# Redesigning a Minibinder Against Phosphopantetheine Adenylyltransferase

The target is phosphopantetheine adenylyltransferase from a Chloroflexota bacterium.

Target sequence: MHALVPGTFDPVTNGHLGLISRAARMFDRLTVGVYEGSDQPTLFSAAERLELMTAALKDHANVSACLYDGTTVGFARQIGAGVLVRGIRVPTDFDYELSLAHMNEALDDSIDTICLISSLSDAFISSSLIREVALLGQDVSTWVPANVAKALADKISNRR

Starting binder sequence: RTIKEQIEILRKAKEKFPGDIAEILDLLIVLLEHYKKKGNEFLYSSEAYRFSDAQVDFLEEFLQ

Here is the predicted structure of the unmutated complex.
């Protein structure tokens, strides 16, 4: 079974990698889809987000990352993934993911969505929290891969 | 709920969670203190603020 883990990953965090590691044990093949959508401001470019993700995944033999645009279910069909994998950290995530799963089913009813419940320690990690506190000068190295911590520091240095 | 009320709940939650969880709750508090100091309603629409608000909702329920 081939599954897709879609997201923006701006940047990838240890919370994302926890989800990805668990999904990698459940499926024969896992693709991490890094959305390259053009209209939302991101701290890292699509190419940067893919590079950071690819480096973070190097120890997972059945996991690969690639950029995609368009609909997530369209991309899942294109690569032969029958399942989307999402994460739930808090109850409000469930409301969002249920709505998203219904929208995706309306677009292509052959592709299932599953949601994994985050571990307690991962439930409080988000890319948006990490970005904002890093810009405030906080050390975030505990909650992101080493390459991501370095990339955040470099972005902050270039911004002054 | 207000930023001050969120910070209060996060501080109470830290007393329940040692180690790594308490440390990331500190990051949420740092972020919220920054927003409180700014006093700017435009910050309330931020993705990180909405994430914090969702976490505070969860923590209130958990701490009952």

The structures and binding effects described here are all computed; none of these binders has been made or tested in the laboratory.

1. The first mutant carries three swaps: His34Asn on the binder's second helix, and Phe58Val and Leu59Trp on its third. In the parent sequence, His34 rests against the target's Leu120-side neighbour Leu136, Phe58 against Pro91 and Leu59 against Phe124. Together the swaps are predicted to diminish binding. The model places none of the new side chains reliably, so their contacts cannot be read. Val58 is smaller than Phe and has no aromatic ring, which may cost some contact with Pro91, but the three effects cannot be separated. The parent sequence stays as it was.

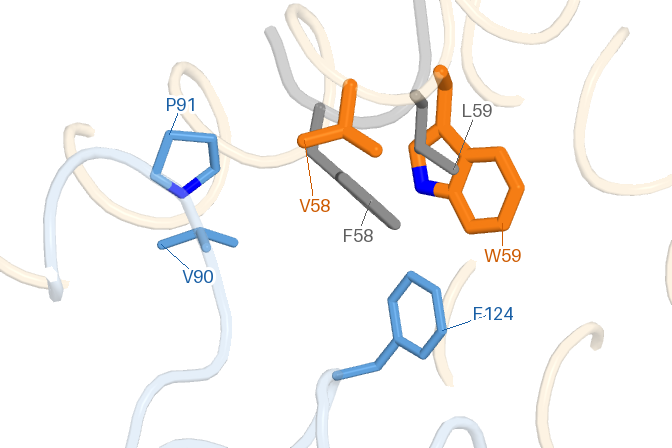
Close-up of Phe58Val and Leu59Trp near the target's Val90, Pro91 and Phe124, with the old side chains in gray, the new ones in orange and the target's residues in blue. Only one of the repeated predictions is pictured each time, with dashes for its possible hydrogen bonds; the discussion ignores those that don't recur across predictions.

2. The next mutant has one swap, Gln55Ser, on the third helix. Gln55 lies against the target's Val90 and Phe124, and its side chain hydrogen-bonds to the backbone of Ala123. The swap is predicted to boost binding, and Ser55 joins the parent sequence. Ser55 keeps only the contact with Phe124, while the binder's Leu27 gains one with the target's Leu129. Perhaps the shorter side chain suits this mostly nonpolar spot better, even without the hydrogen bond.

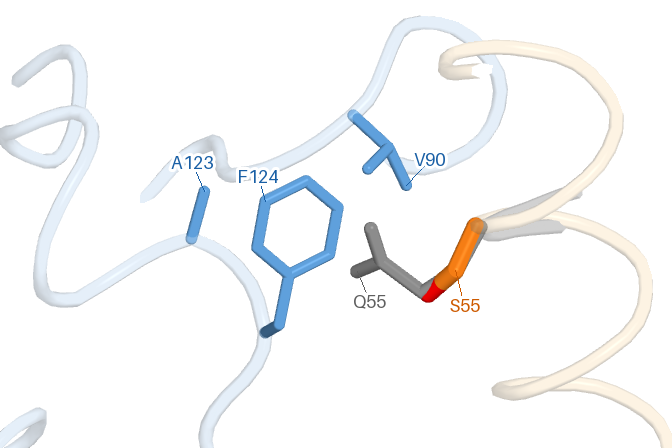
Close-up of Gln55Ser near the target's Val90, Ala123 and Phe124.

3. Glu23Gln changes a residue on the second helix that sits against the target's Trp143. The swap removes a negative charge and leaves the side chain almost the same size. It is predicted to be tolerated, with no real change in binding, and the parent sequence keeps Glu23. Gln23 still meets Trp143, which suggests that this contact does not depend on the charge.

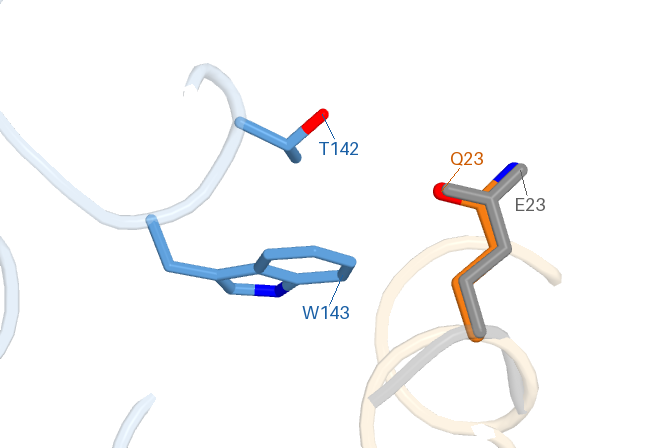
Close-up of Glu23Gln near the target's Thr142 and Trp143.

4. Glu61Gln makes the same kind of change on the third helix, at a residue with no steady contact with the target. Modelled binding stays about level, so Glu61 remains in the parent sequence. Gln61 makes no steady contact either. A neutral result is unsurprising for a similar-sized side chain away from the interface.

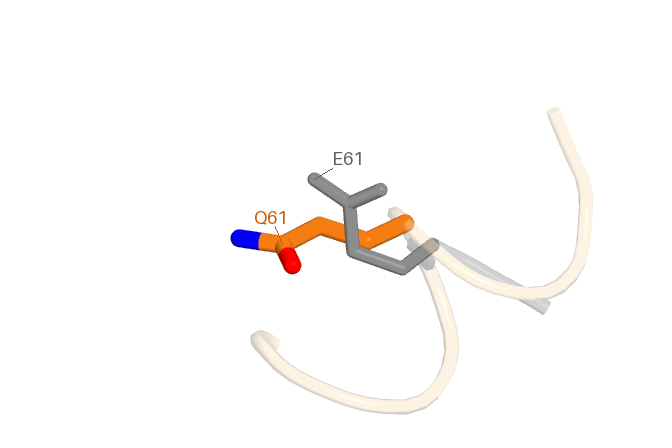
Close-up of Glu61Gln, with no target residue close enough to be drawn.

5. Ile24Ala trims a side chain on the second helix. Ile24 touches four target residues: Phe124, Ile125, Leu129 and Trp143. The modelled interaction gets stronger, and Ala24 is carried forward. This happens even though Ala24 keeps only Ile125 and the binder's Val30 loses its contact with Gln138. The likely reason is size: a small side chain may relieve crowding here, although the contacts alone would not have suggested a gain.

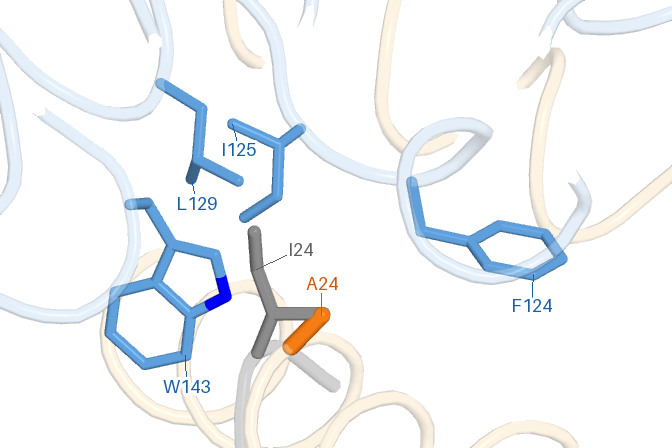
Close-up of Ile24Ala near the target's Phe124, Ile125, Leu129 and Trp143.

6. Phe51Tyr adds a single hydroxyl group to an aromatic residue on the third helix. Phe51 sits among the target's Arg89, Phe124, Ile125, Ser126 and Leu129. The swap is predicted to be severely damaging, and the parent sequence keeps Phe51. Tyr51 gains hydrogen bonds to Arg89 and to the backbone of Ala123, but loses Leu129. The new polar contacts do not explain so large a drop; one possibility is that the added polar group is costly in a largely nonpolar setting.

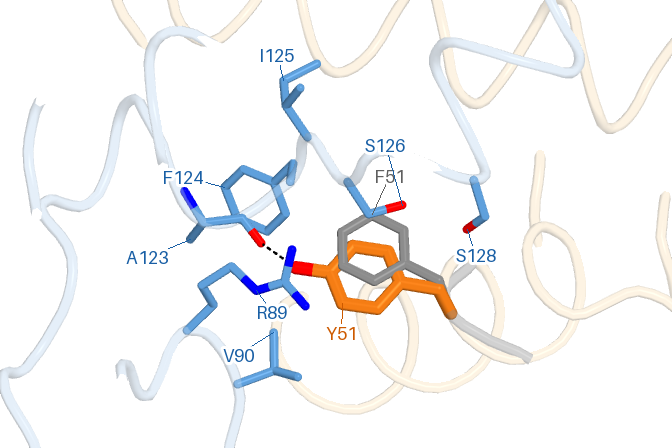
Close-up of Phe51Tyr near the target's Arg89, Val90, Ala123, Phe124, Ile125, Ser126 and Ser128.

7. Glu47Phe exchanges a charged residue for an aromatic one on the third helix. Glu47 touches the target's Ser128 and forms a salt bridge with Arg131. The mutant is predicted to bind less well, so Glu47 stays. Phe47 has only a faint contact with Ser128, and the salt bridge is gone. Elsewhere on the binder, Val30 gains Gln138 as Leu27 loses it. An uncharged ring cannot replace the attraction between Glu and Arg, which probably accounts for at least part of the loss.

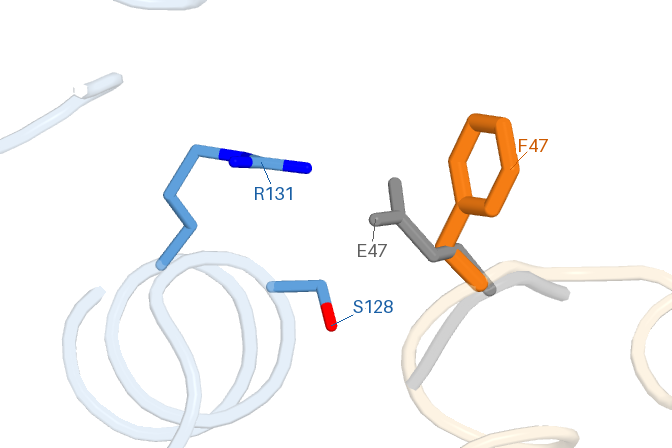
Close-up of Glu47Phe near the target's Ser128 and Arg131.

8. Three swaps come together here: Ile21Leu and Leu27Arg on the second helix, and Ala48Tyr on the third. Ile21 touches the target's Leu120, Ser121 and Phe124; Leu27 touches Val133, Gln138 and Trp143; Ala48 touches Ser128 and Glu132. The combination is predicted to diminish binding greatly, and none of it is kept. The new side chains have no dependable placement. Putting a charged Arg where Leu met Val133 and Trp143 is a plausible problem, but this mutant cannot show which swap matters most.

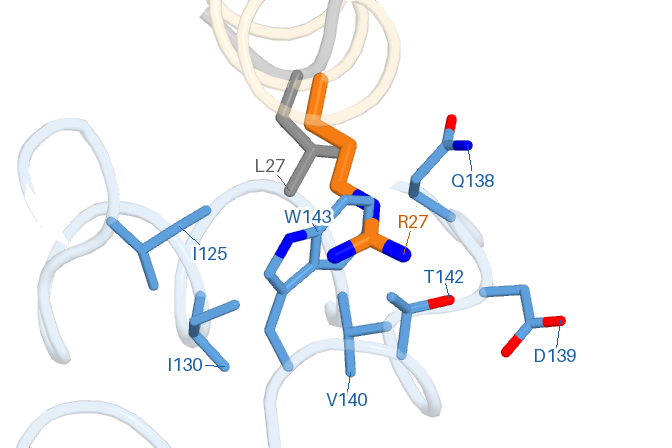
Close-up of Leu27Arg, laid onto the earlier design's pose, near the target's Ile125, Ile130, Gln138, Asp139, Val140, Thr142 and Trp143.

9. Ile21Phe tests position 21 by itself. In the parent sequence, Ile21 lies against the target's Leu120, Ser121 and Phe124. The modelled interaction gets much weaker, and Ile21 is retained. Phe21 still reaches Leu120 and Phe124 but no longer Ser121. That one lost contact seems too little to explain the size of the effect; the bulkier ring may simply fit poorly.

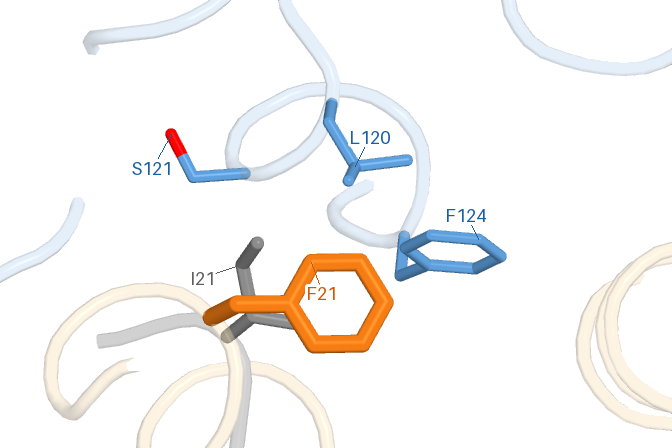
Close-up of Ile21Phe near the target's Leu120, Ser121 and Phe124.

10. This mutant combines Leu27Ile and Leu31Val on the second helix with Phe51Lys on the third. Leu27 meets the target's Val133, Gln138 and Trp143; Leu31 meets Leu129 and Glu132; Phe51 meets Arg89, Phe124, Ile125, Ser126 and Leu129. The set is predicted to be highly damaging, and the parent sequence is unchanged. No new side chain is placed with confidence. Lys51 would bring a positive charge close to Arg89, a likely source of repulsion, but its share of the loss is unknown.

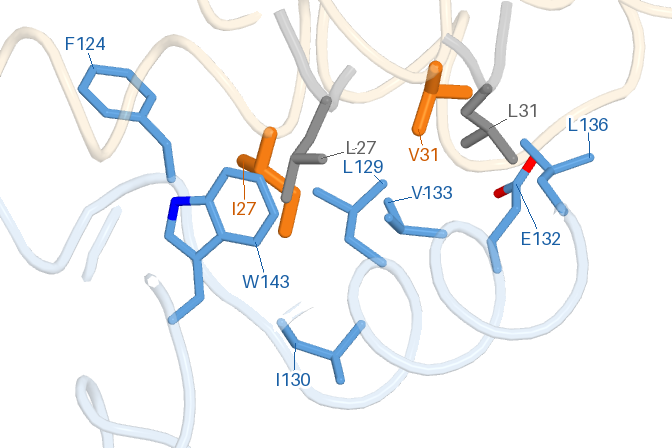
Close-up of Leu27Ile and Leu31Val near the target's Phe124, Leu129, Ile130, Glu132, Val133, Leu136 and Trp143.

11. Ser52Ile replaces a small polar residue on the third helix that has no steady contact with the target. The swap is predicted to be advantageous, and Ile52 enters the parent sequence. Ile52 makes light contact with the target's Leu129. Among the binder's other residues, Leu28 gains Phe124 and Val30 gains Gln138, while Leu27 loses Gln138. A nonpolar side chain beside Leu129 is a reasonable, if partial, explanation.

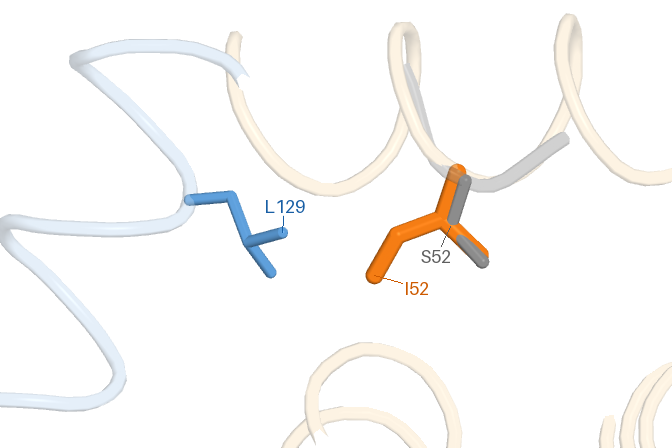
Close-up of Ser52Ile near the target's Leu129.

12. Ala24Ile puts the original, larger residue back at position 24, now alongside Ile52. Ala24 touches only the target's Ile125. The swap is predicted to weaken binding severely, so Ala24 stays. Ile24 reaches Phe124, Leu129 and Trp143, and Leu27 regains Gln138. In exchange, Asp20 loses its hydrogen bond to Ser121, Leu28 loses Phe124 and Leu31 loses Leu129. The bulkier side chain may gain its own contacts at its neighbours' expense.

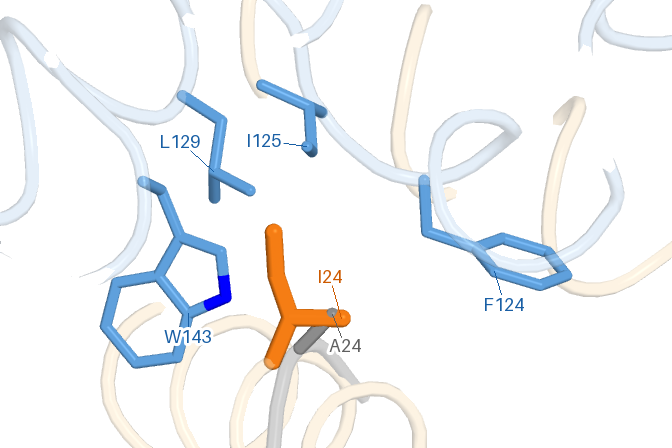
Close-up of Ala24Ile near the target's Phe124, Ile125, Leu129 and Trp143.

13. The next three swaps are Glu23Gln on the second helix, Ser45Glu in a loop and Phe58Tyr on the third helix. Glu23 touches the target's Trp143, Ser45 has no steady contact, and Phe58 touches Val90, Pro91 and Phe124. Together they are predicted to boost binding, and all three are carried forward. Positions 23 and 58 keep the same partners, Glu45 gains none, and Leu28 loses Phe124. The contacts therefore do not explain the improvement, nor can it be credited to any one swap.

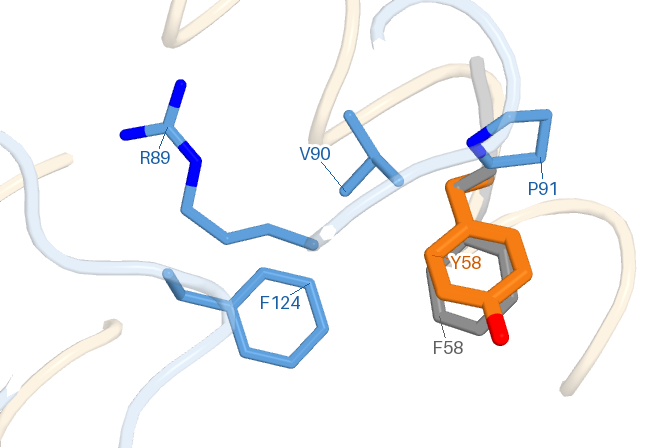
Close-up of Phe58Tyr near the target's Arg89, Val90, Pro91 and Phe124.

14. Ala24Ile is now made in the updated parent sequence, where Ala24 again touches only the target's Ile125. The mutant is predicted to bind less well, and Ala24 remains. Ile24 contacts Phe124, Ile125, Leu129 and Trp143, while Leu31 loses Leu129. As before, extra contacts at position 24 do not bring stronger modelled binding, which fits the idea that space is tight here.

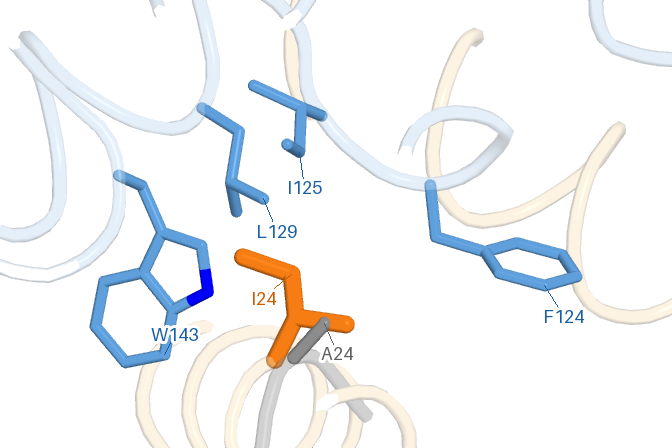
Close-up of Ala24Ile, in the updated parent sequence, near the target's Phe124, Ile125, Leu129 and Trp143.

15. Tyr44Asp replaces an aromatic loop residue with a small, negatively charged one. Tyr44 has no steady contact with the target. Even so, the swap is predicted to be damaging, and Tyr44 stays. Asp44 makes no steady contact either, so the interface offers no explanation. An effect on the binder's own fold is possible, but nothing here tests it.

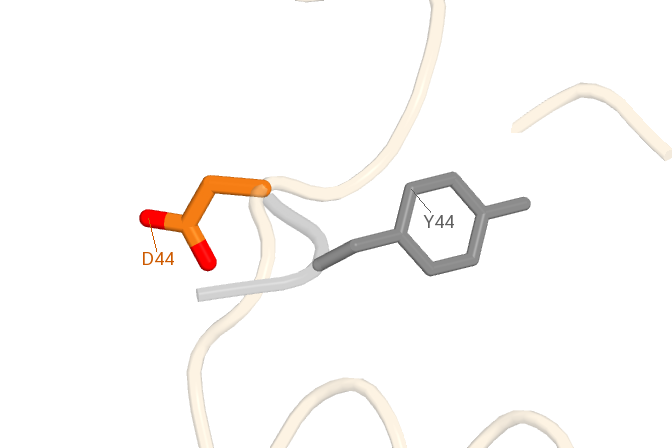
Close-up of Tyr44Asp, with the old binder laid onto the new pose and no target residue close enough to be drawn.

16. Glu61Gln is made again, this time in the updated parent sequence. Glu61 still has no steady contact with the target. The swap is predicted to be tolerated, leaving binding about the same, and Glu61 is kept. Gln61 also stays clear of the target, in line with a position where this charge matters little.

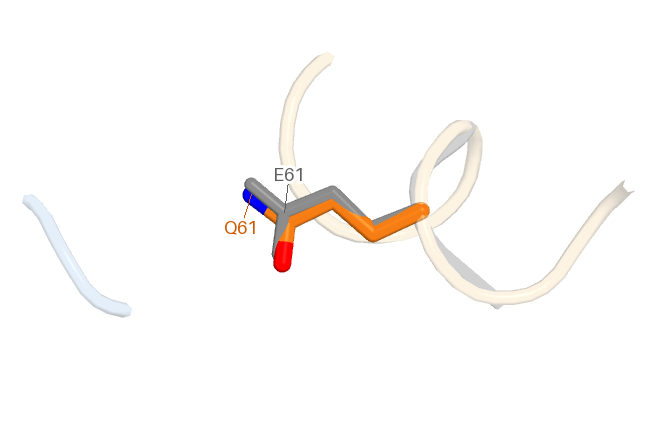
Close-up of Glu61Gln, in the updated parent sequence, with no target residue close enough to be drawn.

17. Leu27Val shortens a nonpolar residue on the second helix. Leu27 touches the target's Val133, Gln138 and Trp143. The modelled interaction gets weaker, and Leu27 is retained. Val27 keeps Val133 and Trp143 and gains Leu129, but gives up Gln138; nearby, Gln23 loses Trp143. The smaller side chain probably fills this site less well.

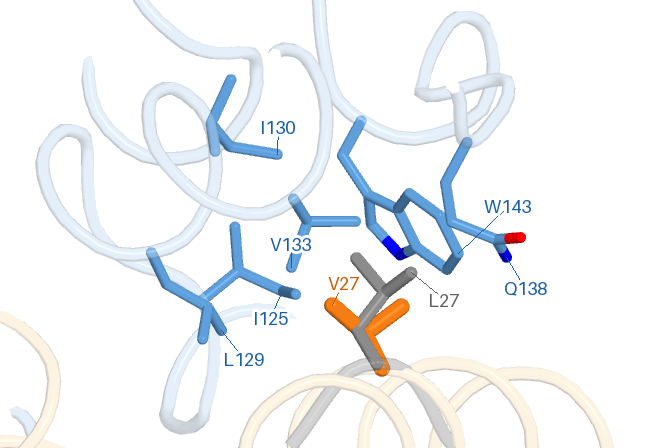
Close-up of Leu27Val near the target's Ile125, Leu129, Ile130, Val133, Gln138 and Trp143.

18. Asp20Glu lengthens an acidic side chain on the second helix while keeping its charge. Asp20 hydrogen-bonds to the target's Ser121. Predicted binding is essentially unchanged, so Asp20 stays in the parent sequence. Glu20 loses the hydrogen bond and only grazes Ser121 and Trp143, while Ala24 gains Trp143. The new contacts may offset the lost one.

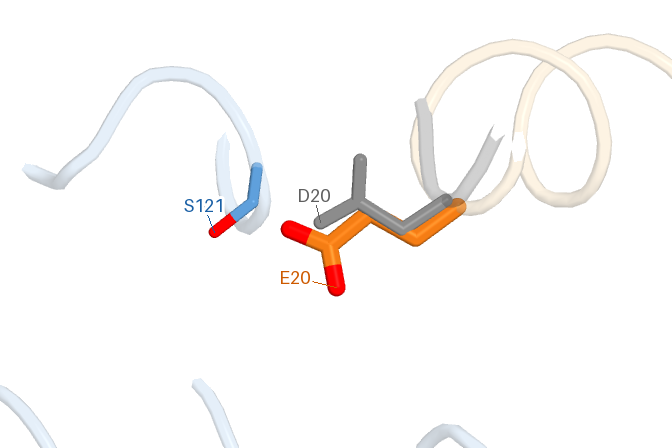
Close-up of Asp20Glu near the target's Ser121.

The best design overall is the mutant from paragraph 13. It combines Gln55Ser, Ile24Ala, Ser52Ile, Glu23Gln, Ser45Glu and Phe58Tyr, and is predicted to bind far better than the starting sequence.

Final binder sequence: RTIKEQIEILRKAKEKFPGDIAQALDLLIVLLEHYKKKGNEFLYESEAYRFIDASVDYLEEFLQ

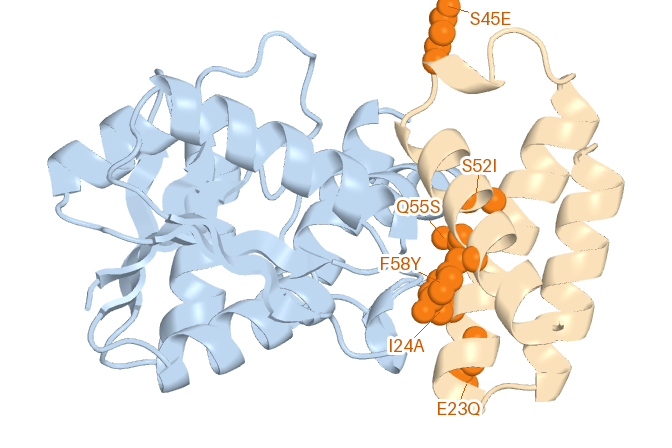
The whole final complex, with the target in pale blue, the binder in pale orange and the side chains that differ from the start shown as orange spheres.

What this target wants, according to the predictions, is a mostly nonpolar face built from the binder's second and third helices, centred on the target's Phe124 and Leu129 and reaching Leu120, Val133 and Trp143. The predictions favor Ile at position 21 over Phe, and Leu at 27 over Val. They strongly favor Phe at 51 over Tyr. Other replacements at these positions also did poorly, but only in combinations. Position 24 wants a small side chain: Ala is preferred to Ile in every comparison, despite making fewer contacts. Position 52 favors nonpolar Ile over Ser, and position 55 favors short Ser over Gln.

Charge is useful at position 47, where Glu can pair with the target's Arg131. Asp or Glu serves about equally at 20. Position 23 accepts Glu or Gln against Trp143, and 61 accepts either as well. An aromatic residue at 58 looks suitable beside Pro91, though its swaps were tried only in company. Tyr44 is worth keeping for reasons the contacts do not reveal. The main things to avoid are added bulk at 21 and 24, an added polar group at 51, and the loss of the charge at 47. More contacts, or more hydrogen bonds, do not by themselves mean stronger predicted binding.